Design review of an antibody Fv against a RelE/StbE family toxin

The target was a type II toxin-antitoxin system mRNA interferase toxin of the RelE/StbE family, from the Patescibacteria group.

Target sequence: MKIAKSPSFKDSFEKRGNEKLKSALERRLKLFVDDPFHKWLHNHPLKGEYAGHRSINITGDYRAIYIPDGSGCAIFIEFGTHDQLYGK

Starting Fv, numbered sequentially along each chain: VH: EVQLVESGGGLVQPGGSLRLSCAASGFTINDYSMHWVRQAPGKGLEWVASINAYYDLTSYADSVKGRFTISADTSKNTAYLQMNSLRAEDTAVYYCARFNLVVVGRGRRRPKLVLDYWGQGTLVTVSS VL: DIQMTQSPSSLSASVGDRVTITCRASQSIDNYLAWYQQKPGKAPKLLIYSASSLQSGVPSRFSGSRSGTDFTLTISSLQPEDFATYYCQQTDLGPWTFGQGTKVEIK

Predicted complex (target, then binder):
């Protein structure tokens, strides 16, 4: 699996991330590249305003949202907690 | 106003090479993933290759890996498919197509996850 | 790789007939399925995306549905311009794959 981080993903991580979360993200993205459906990732499709997107777990309540590019590539578009991504 | 125009097809001997072009208008190819899909005469559709020029990512079908190279020149708004070591089974109409997603934008997106615009195709015939 | 098995490979029908074409995925692909129409000598044209959503400009006689890994394209009342070959495509994680096509011919 190949991955890319969109400008919106980088912006959301700059706003919401820290050095501990950076290390966790790097570990989970390496796992995603090797086995995108590893059970620890909880890789699943999203509904509503994120229809067509997928989510993986990073650590704790943090998620990364991505769009499949249809050729074995994933474009990550947002990082945040469950509430930051899906909250009112 | 979105248009994709393929060119560069023709007759070539086995082992030969061709370069296909896909000139885009009405959108900027650097913002999208571009794809090549081929169709052998009387047969179905087969995905061949993709490029995301902004992220410098390429992917290939197993049937063409090592022989074909996809590229883009964003200054000319054109994608290319360099085809080397051609075989009879590469004989097909080659379409370029756009993936329905602005990959470089900010804000919320609701992609259709489809190839929404296709060119007219260019015929490649590989024959002795 | 996800295989798409499309049936029938061809059918004959008359104007006004209800036509049903099916596509089965070899594994779950959620709603990540598109339907395309292709006429001889032309590029494919998108009809349906996300299994059941109608592309803009496509007549309402076309519809798509899903039941598990089985997907259906229905033409409620076949028109002369609908004689073509139809393809399904899975649009989940790659590589993307197409069904082998269904040719709809005039009876």
């Amino acid at each position: 699996m190949k991955i890319a981080k969109s400008p919106s993903f980088k912006d959301s991580f700059e706003k919401r991330g820290n050095e501990k979360l950076k290390s966790a993200l790097e570990r989970r993205l390496k796992l995603f590249v090797d086995d995108p459906f590893h059970k620890w990732l909880h890789n699943h499709p999203l509904k509503g305003e994120y229809a067509g997107h997928r989510s993986i777990n990073i650590t704790g309540d943090y998620r990364a949202i991505y769009i499949p590019d249809g050729s074995g590539c994933a474009i990550f578009i947002e990082f945040g907690t469950h509430d930051q991504l899906y909250g009112k | 106003e979105v248009q994709l125009v393929e060119s560069g097809g023709g007759l070539v001997q086995p082992g030969g090479s061709l370069r296909l072009s896909c000139a885009a208008s009405g959108f900027t190819i650097n913002d999208y993933s571009m794809h090549w899909v081929r169709q052998a005469p009387g047969k179905g559709l087969e995905w061949v290759a993709s490029i995301n020029a902004y992220y410098d990512l390429t992917s290939y079908a197993d049937s063409v890996k090592g022989r074909f190279t996809i590229s883009a020149d964003t200054s000319k708004n054109t994608a290319y498919l360099q085809m080397n070591s051609l075989r009879a089974e590469d004989t097909a109409v080659y379409y370029c197509a756009r993936f329905n997603l602005v990959v470089v934008g900010r804000g919320r997106r609701r992609p259709k996850l489809v190839l929404d615009y296709w060119g007219q195709g260019t015929l490649v015939t590989v024959s002795s | 790789d996800i295989q798409m098995t499309q049936s029938p490979s061809s059918l004959s029908a008359s104007v006004g007939d209800r036509v049903t074409i099916t596509c089965r995925a070899s594994q779950s692909i959620d709603n990540y399925l598109a339907w395309y129409q292709q006429k001889p000598g032309k590029a494919p044209k998108l009809l349906i995306y996300s299994a059941s959503s109608l592309q803009s400009g496509v007549p309402s006689r076309f519809s798509g549905s899903r039941s598990g890994t089985d997907f259906t394209l229905t033409i409620s009342s076949l028109q002369p311009e609908d004689f073509a070959t139809y393809y399904c495509q899975q649009t989940d994680l790659g590589p993307w794959t197409f069904g082998q096509g269904t040719k709809v011919e005039i009876k």

All structures and effects on binding described here were computed rather than measured, and may be mistaken.

The first candidate carried heavy R108G, and the modelled interaction stayed about the same. In CDR-H3, the arginine had rested against target E49 and formed a salt bridge with it, whereas glycine only grazed that residue. The salt bridge apparently added little, as is common for charge pairs that water can reach. The starting sequence remained the working design.

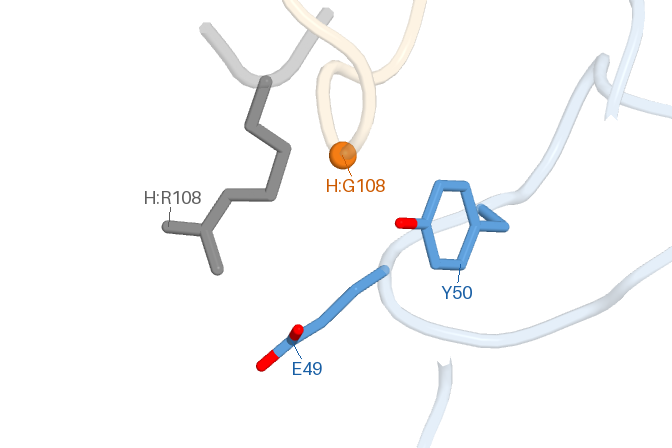
Heavy R108G, with the old side chain in gray, the new residue in orange, and target E49 and Y50 in blue. Each close-up shows one of several predicted models, with close polar atoms joined by dashes; the text follows the consensus of the predictions, so the two can differ.

Heavy Y55H, in CDR-H2, was predicted to impair binding. The tyrosine had lain across target A4, S6 and I75, and histidine kept only A4. New contacts from heavy Y54 to target P7 and from light Y32 to target P45 did not make up the difference. The smaller, more polar ring probably covered this patch less well, and the tyrosine was retained.

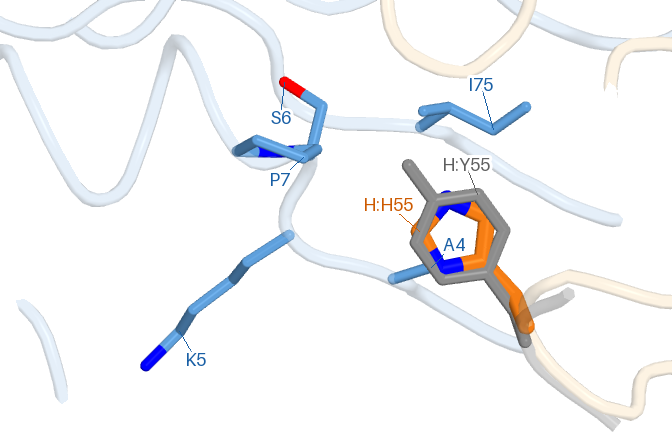
Heavy Y55H beside target A4, K5, S6, P7 and I75.

Combining heavy V103L, R108G and P111G in CDR-H3 made the modelled interaction weaker. Valine had sat against target I75, but leucine only brushed I75 and D69. Glycine at 108 gave up the salt bridge to target E49, and glycine at 111 lost the proline's contacts with target H53 and I67. Since R108G alone had been neutral, the other mutations, or the flexibility of two added glycines, were the likelier cause. None was kept.

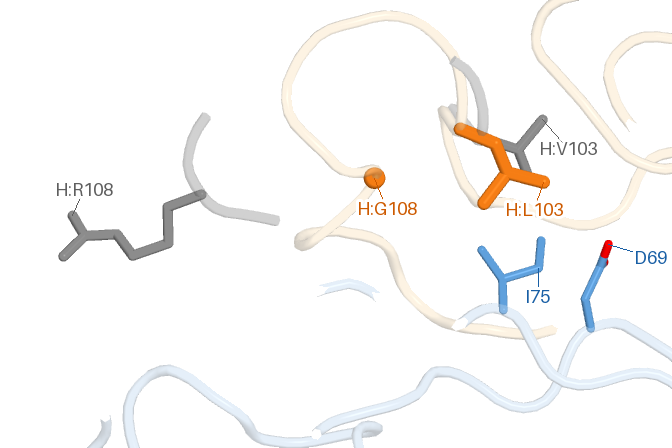
Heavy R108G and V103L near target D69 and I75, with the old binder laid onto the new pose.

With light Y32K in CDR-L1 and light W96L in CDR-L3, the modelled interaction got stronger. Lysine preserved the tyrosine's contact with target G52 and added a hydrogen bond to its backbone, although it brought a positive charge close to target R54. Leucine still touched target G70 but lacked the tryptophan's hydrogen bond to that backbone and its contact with target D69.

The heavy chain adjusted too: S33 gained a hydrogen bond to the backbone of target D69, H35 reached target S71 and F99 reached target G70, while P111 left target H53. A smaller residue at light 96 may have let the target's D69 to S71 loop settle differently, but the two mutations' contributions could not be separated. Both entered the working design.

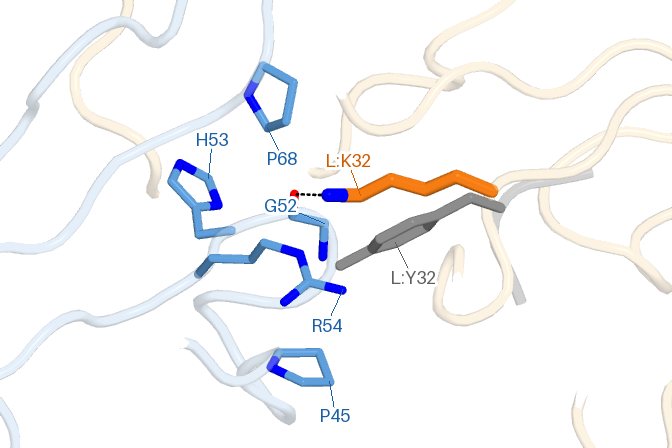
Light Y32K among target P45, G52, H53, R54 and P68.

Heavy S33R in CDR-H1, paired with heavy V103F, was predicted to impair binding greatly. Arginine exchanged the serine's hydrogen bond to the backbone of target D69 for a salt bridge with its side chain. Phenylalanine lost the valine's hold on target I75 and merely skimmed S6. Heavy H35, N52 and F99 also lost interactions with target S71, D69 and G70, respectively. The added bulk may have disturbed the fit around this loop by more than a charge pair could repay, and the candidate was dropped.

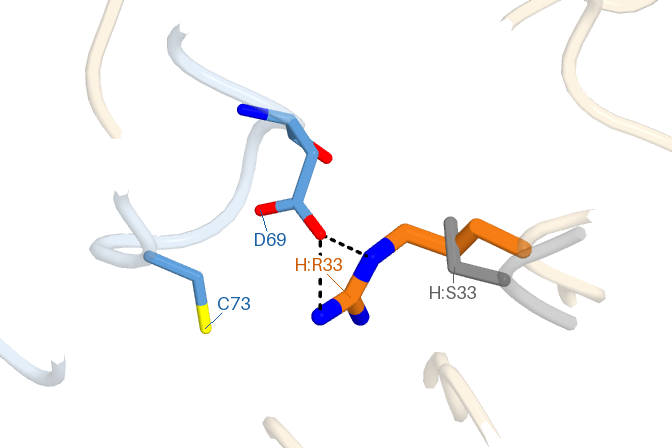
Heavy S33R with target D69 and C73.

The next candidate combined heavy Y55G, heavy L101Y and light S28R, and its modelled interaction was far weaker. Beforehand, heavy Y55 had covered target A4, S6 and I75, heavy L101 had leaned on target I67 and D69, and light S28 had only just reached target R54. The variant could not be placed reliably on the target, so there were no new contacts to interpret. Losing the ring at heavy 55 was one plausible contributor. The working design was unchanged.

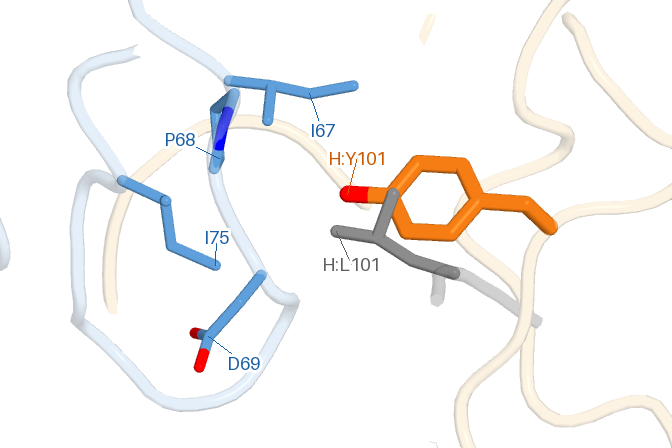
Heavy L101Y near target I67, P68, D69 and I75, with the variant laid onto the earlier design's pose.

Light T91S, in CDR-L3, was predicted to improve binding. Threonine had made no consistent contact with the target, and serine made only a glancing one with target P68, so the contacts did not explain the gain. Removing a methyl group might have eased the fit between neighbouring binder loops. The mutation joined light Y32K and W96L in the working design.

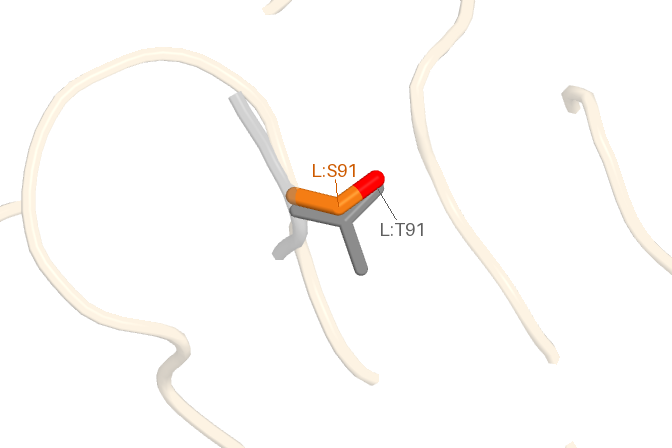
Light T91S, with no target residue close enough to be drawn.

Heavy L113N together with the reversion light K32Y left the modelled interaction much weaker. The CDR-H3 leucine had fitted against target G52 and I67, where asparagine made only faint contact. Tyrosine hydrogen-bonded to the backbone of target G52 and H53 and extended onto R54 and P68. Heavy R106 and R108 gained interactions with target D11 and Y50, while heavy S33 and H35 lost theirs with target D69 and S71. The new polar contacts evidently did not compensate, and neither mutation was adopted from this candidate.

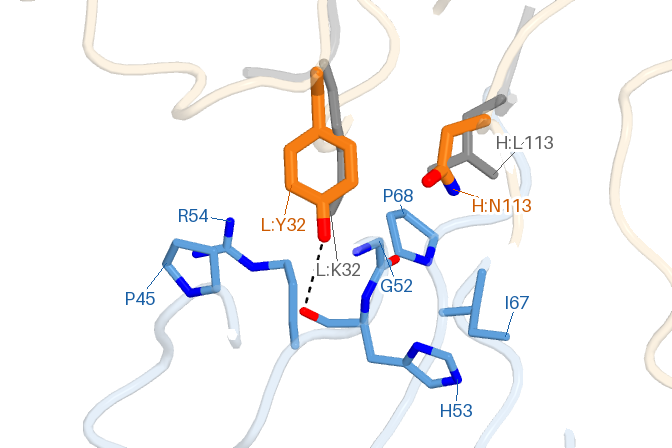
Light K32Y and heavy L113N with target P45, G52, H53, R54, I67 and P68.

Heavy Y55K, F99L and P111G were jointly predicted to impair binding severely. Lysine abandoned the tyrosine's patch on target A4, S6 and I75, leucine kept target D69 but lost G70, and glycine gave up a marginal contact with target I67. CDR-H3 also rearranged, with heavy R109 moving onto target I67 and I75 as heavy V103 left I75 and heavy R110 lost its hydrogen bond to target G48. The loss of two aromatic surfaces was a likely cause, and the set was discarded.

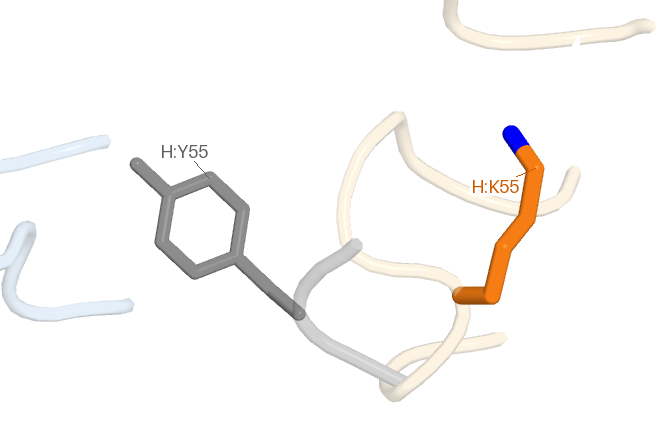
Heavy Y55K, with the old binder laid onto the new pose and no target residue close enough to be drawn.

For heavy Y54R with light D30E, the modelled interaction became far weaker. The CDR-H2 tyrosine had only brushed target P7, and arginine found no lasting partner. In CDR-L1, glutamate lay against target P45 just as aspartate had. These small contact changes did not account for so large a decline. Both original residues stayed.

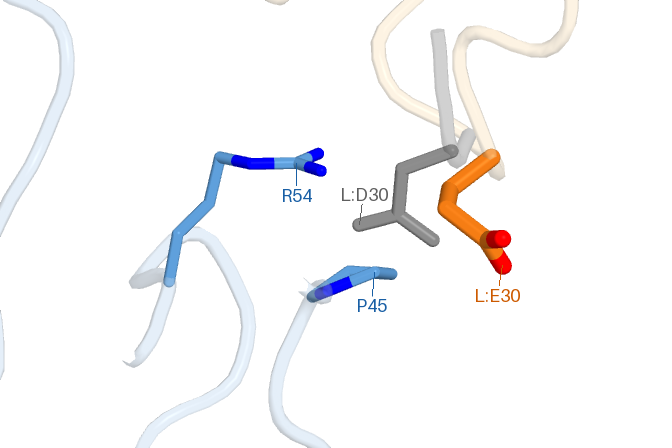
Light D30E beside target P45 and R54.

A candidate bearing heavy L57F and L113Y was predicted to impair binding substantially. Leucine at 57 had touched target C73, and phenylalanine spread onto K2, I3 and A4 as well. Tyrosine at 113 hydrogen-bonded to the backbone of target G52 but traded I67 for P68, which also gained a contact with light K32 and lost one with light L93. The rings may have been too bulky for sites that suited leucine, although neither was tested alone. The pair was set aside.

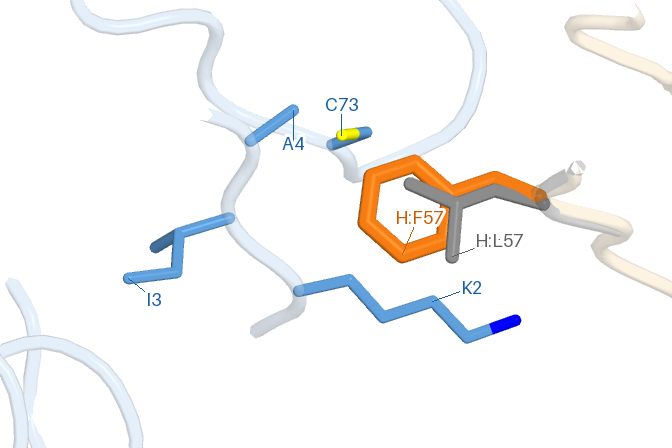
Heavy L57F with target K2, I3, A4 and C73.

Light K32Y on its own made the modelled interaction much weaker. Tyrosine stayed against target G52, hydrogen-bonded to the backbone of H53 instead of G52, and replaced the like-charge approach to target R54 with direct contact. Nearby, however, heavy L113 lost target I67 and light L93 lost target P68. With these neighbours, the ring may have fitted at the expense of adjacent nonpolar contacts. The working design kept its lysine.

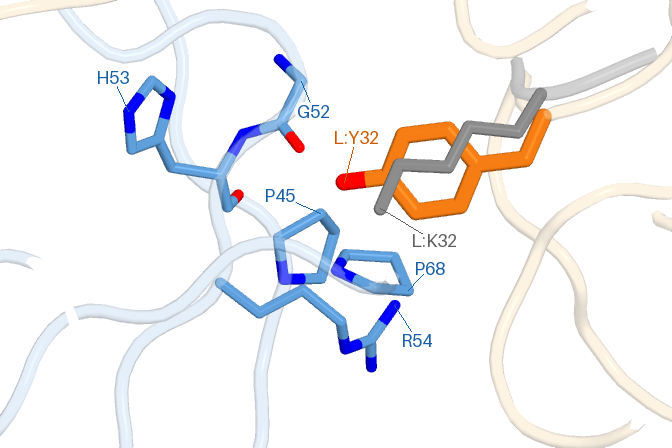
Light K32Y among target P45, G52, H53, R54 and P68.

Heavy S33V, heavy Y55W and light L96N together were predicted to impair binding. Valine touched target D69 but could not supply the serine's hydrogen bond. Tryptophan covered target A4, S6 and I75 as tyrosine had, and asparagine preserved the leucine's contact with target G70. The missing hydrogen bond was the clearest difference, though ring size at heavy 55 or polarity at light 96 could also have mattered. The candidate was not carried forward.

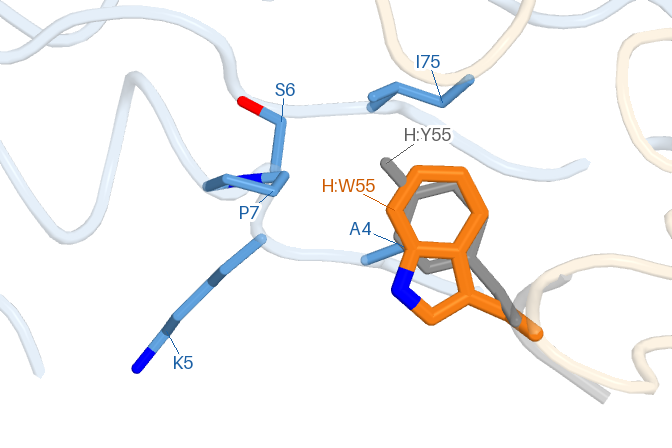
Heavy Y55W beside target A4, K5, S6, P7 and I75.

Introducing heavy Y55N, F99G and L101S weakened the modelled interaction sharply. The original side chains had covered the target's A4, S6 and I75 patch along with I67, D69 and G70. No trustworthy bound arrangement emerged for the variant, plausibly because the small or polar replacements removed too much nonpolar surface at once. All three were rejected.

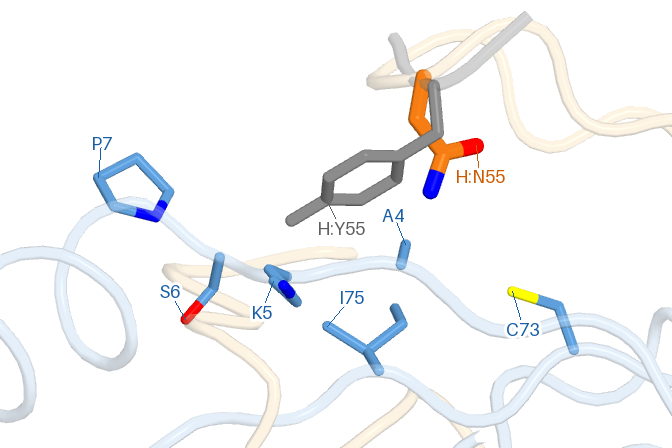
Heavy Y55N near target A4, S6, C73 and I75, with the variant laid onto the earlier design's pose.

Heavy S33K plus heavy F99M was predicted to impair binding by a wide margin. Lysine replaced the hydrogen bond to the backbone of target D69 with a salt bridge, while methionine lost the phenylalanine's contacts with target D69 and G70. The Fv shifted, taking heavy H35 off target G70 and S71 and heavy L101 off target I67, although heavy R106 gained a salt bridge to target D11. As with S33R, a long cation at heavy 33 coincided with lost contacts around the D69 loop, again alongside another mutation. The working design stood.

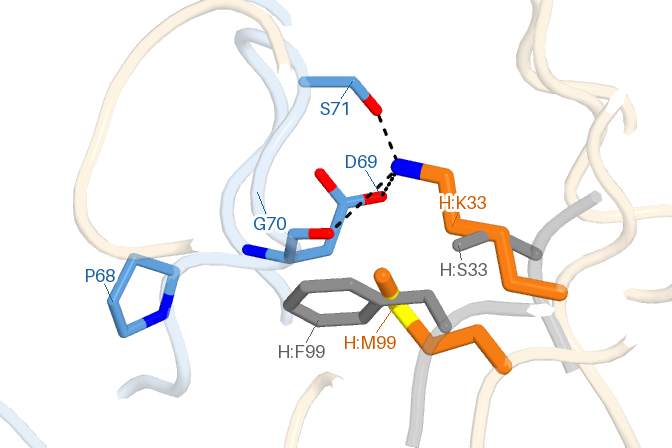
Heavy S33K and F99M with target P68, D69, G70 and S71.

Tested alone, heavy L113N gave a weaker modelled interaction. Leucine's contacts with target G52 and I67 gave way to slight touches on I67 and P68, while heavy H35 lost target G70 and light L93 lost target P36. A polar amide was probably a poor substitute for an aliphatic side chain next to target I67, and leucine was retained.

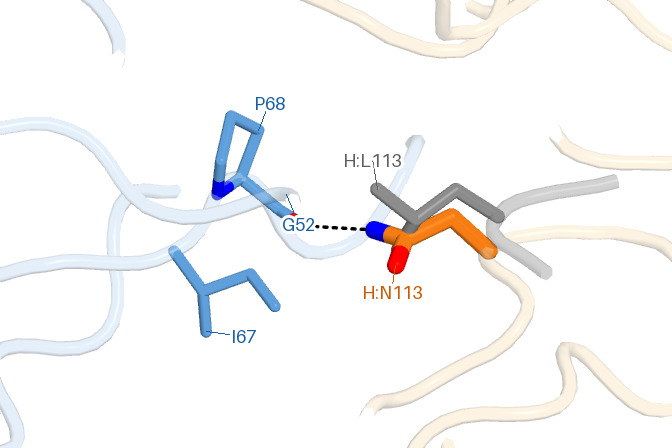
Heavy L113N beside target G52, I67 and P68.

Heavy V114A, light K32Y and light D92L in combination were predicted to improve binding. Heavy 114 had no persistent target contact as either residue. In CDR-L3, light D92 had formed a salt bridge with target R54; leucine instead lay against R54 and F37, and light D30 took over the salt bridge. Tyrosine kept the hydrogen bond to the backbone of target G52, reached R54 and P68, and removed the lysine's positive charge. Heavy H35 lost target G70 and S71, and light L93 lost target P36.

Because K32Y alone had been strongly unfavorable, its effect evidently depended on its companions. Light D92L was the more obvious partner, since it shared target R54 with the tyrosine, but an indirect effect of heavy V114A on CDR-H3 could not be excluded. All three entered the working design.

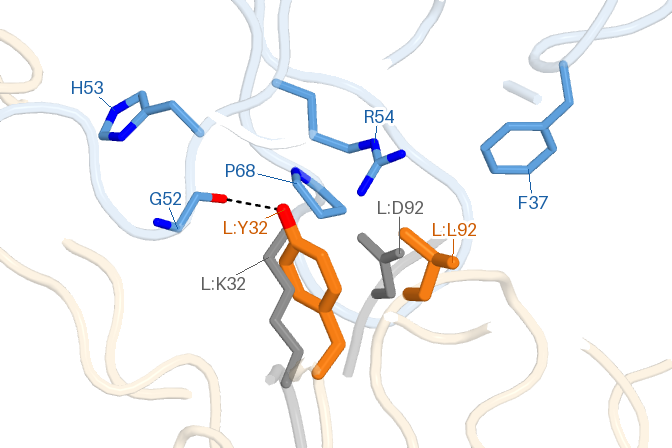
Light K32Y and D92L with target F37, G52, H53, R54 and P68.

That candidate was the best overall, with a confidently modelled interface and predicted binding far stronger than at the start. It differed from the starting Fv by heavy V114A and light T91S, D92L and W96L, light 32 having returned to tyrosine.

Final sequence: VH: EVQLVESGGGLVQPGGSLRLSCAASGFTINDYSMHWVRQAPGKGLEWVASINAYYDLTSYADSVKGRFTISADTSKNTAYLQMNSLRAEDTAVYYCARFNLVVVGRGRRRPKLALDYWGQGTLVTVSS VL: DIQMTQSPSSLSASVGDRVTITCRASQSIDNYLAWYQQKPGKAPKLLIYSASSLQSGVPSRFSGSRSGTDFTLTISSLQPEDFATYYCQQSLLGPLTFGQGTKVEIK

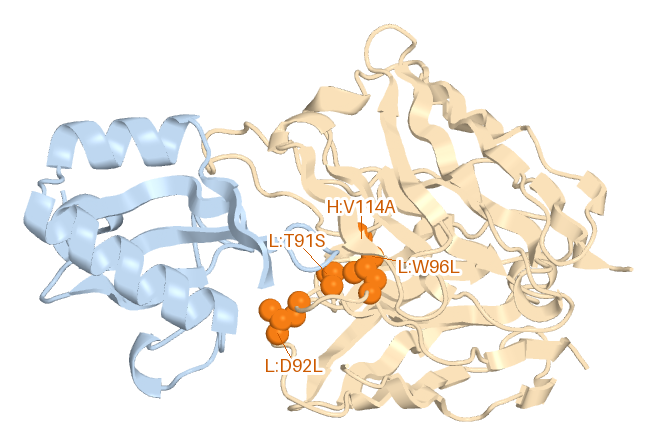
The whole final complex, with the target in pale blue, the binder in pale orange and the side chains that differ from the start as orange spheres.

Overall, the predictions favored nonpolar side chains of well-matched size over the target's strands and adjoining loops. On the heavy chain, that meant tyrosine at 55 over target A4, S6 and I75, and leucine at 113 against target G52 and I67, both supported by single mutations. Combined mutations suggested also keeping heavy L57 on target C73, heavy L101 and P111 on target I67, and heavy V103 on target I75. Around the target's D69 to S71 loop, the favored arrangement had an aromatic heavy F99, a small heavy S33 and leucine at light 96, with the untested heavy W47, S50 and S59 holding target S71.

On the light chain, the predictions favored serine at 91 and a group of residues around target R54: aspartate at 30 for the salt bridge, leucine at 92 reaching target F37, and tyrosine at 32. Lysine was preferred at light 32 while light D92 and heavy V114 remained. The predictions went against small or polar replacements at the main nonpolar contacts, and against candidates with long cations at heavy 33 or aromatic rings in place of heavy L57, L101, V103 or L113. An added salt bridge or a wider contact was not enough when the surrounding fit was lost.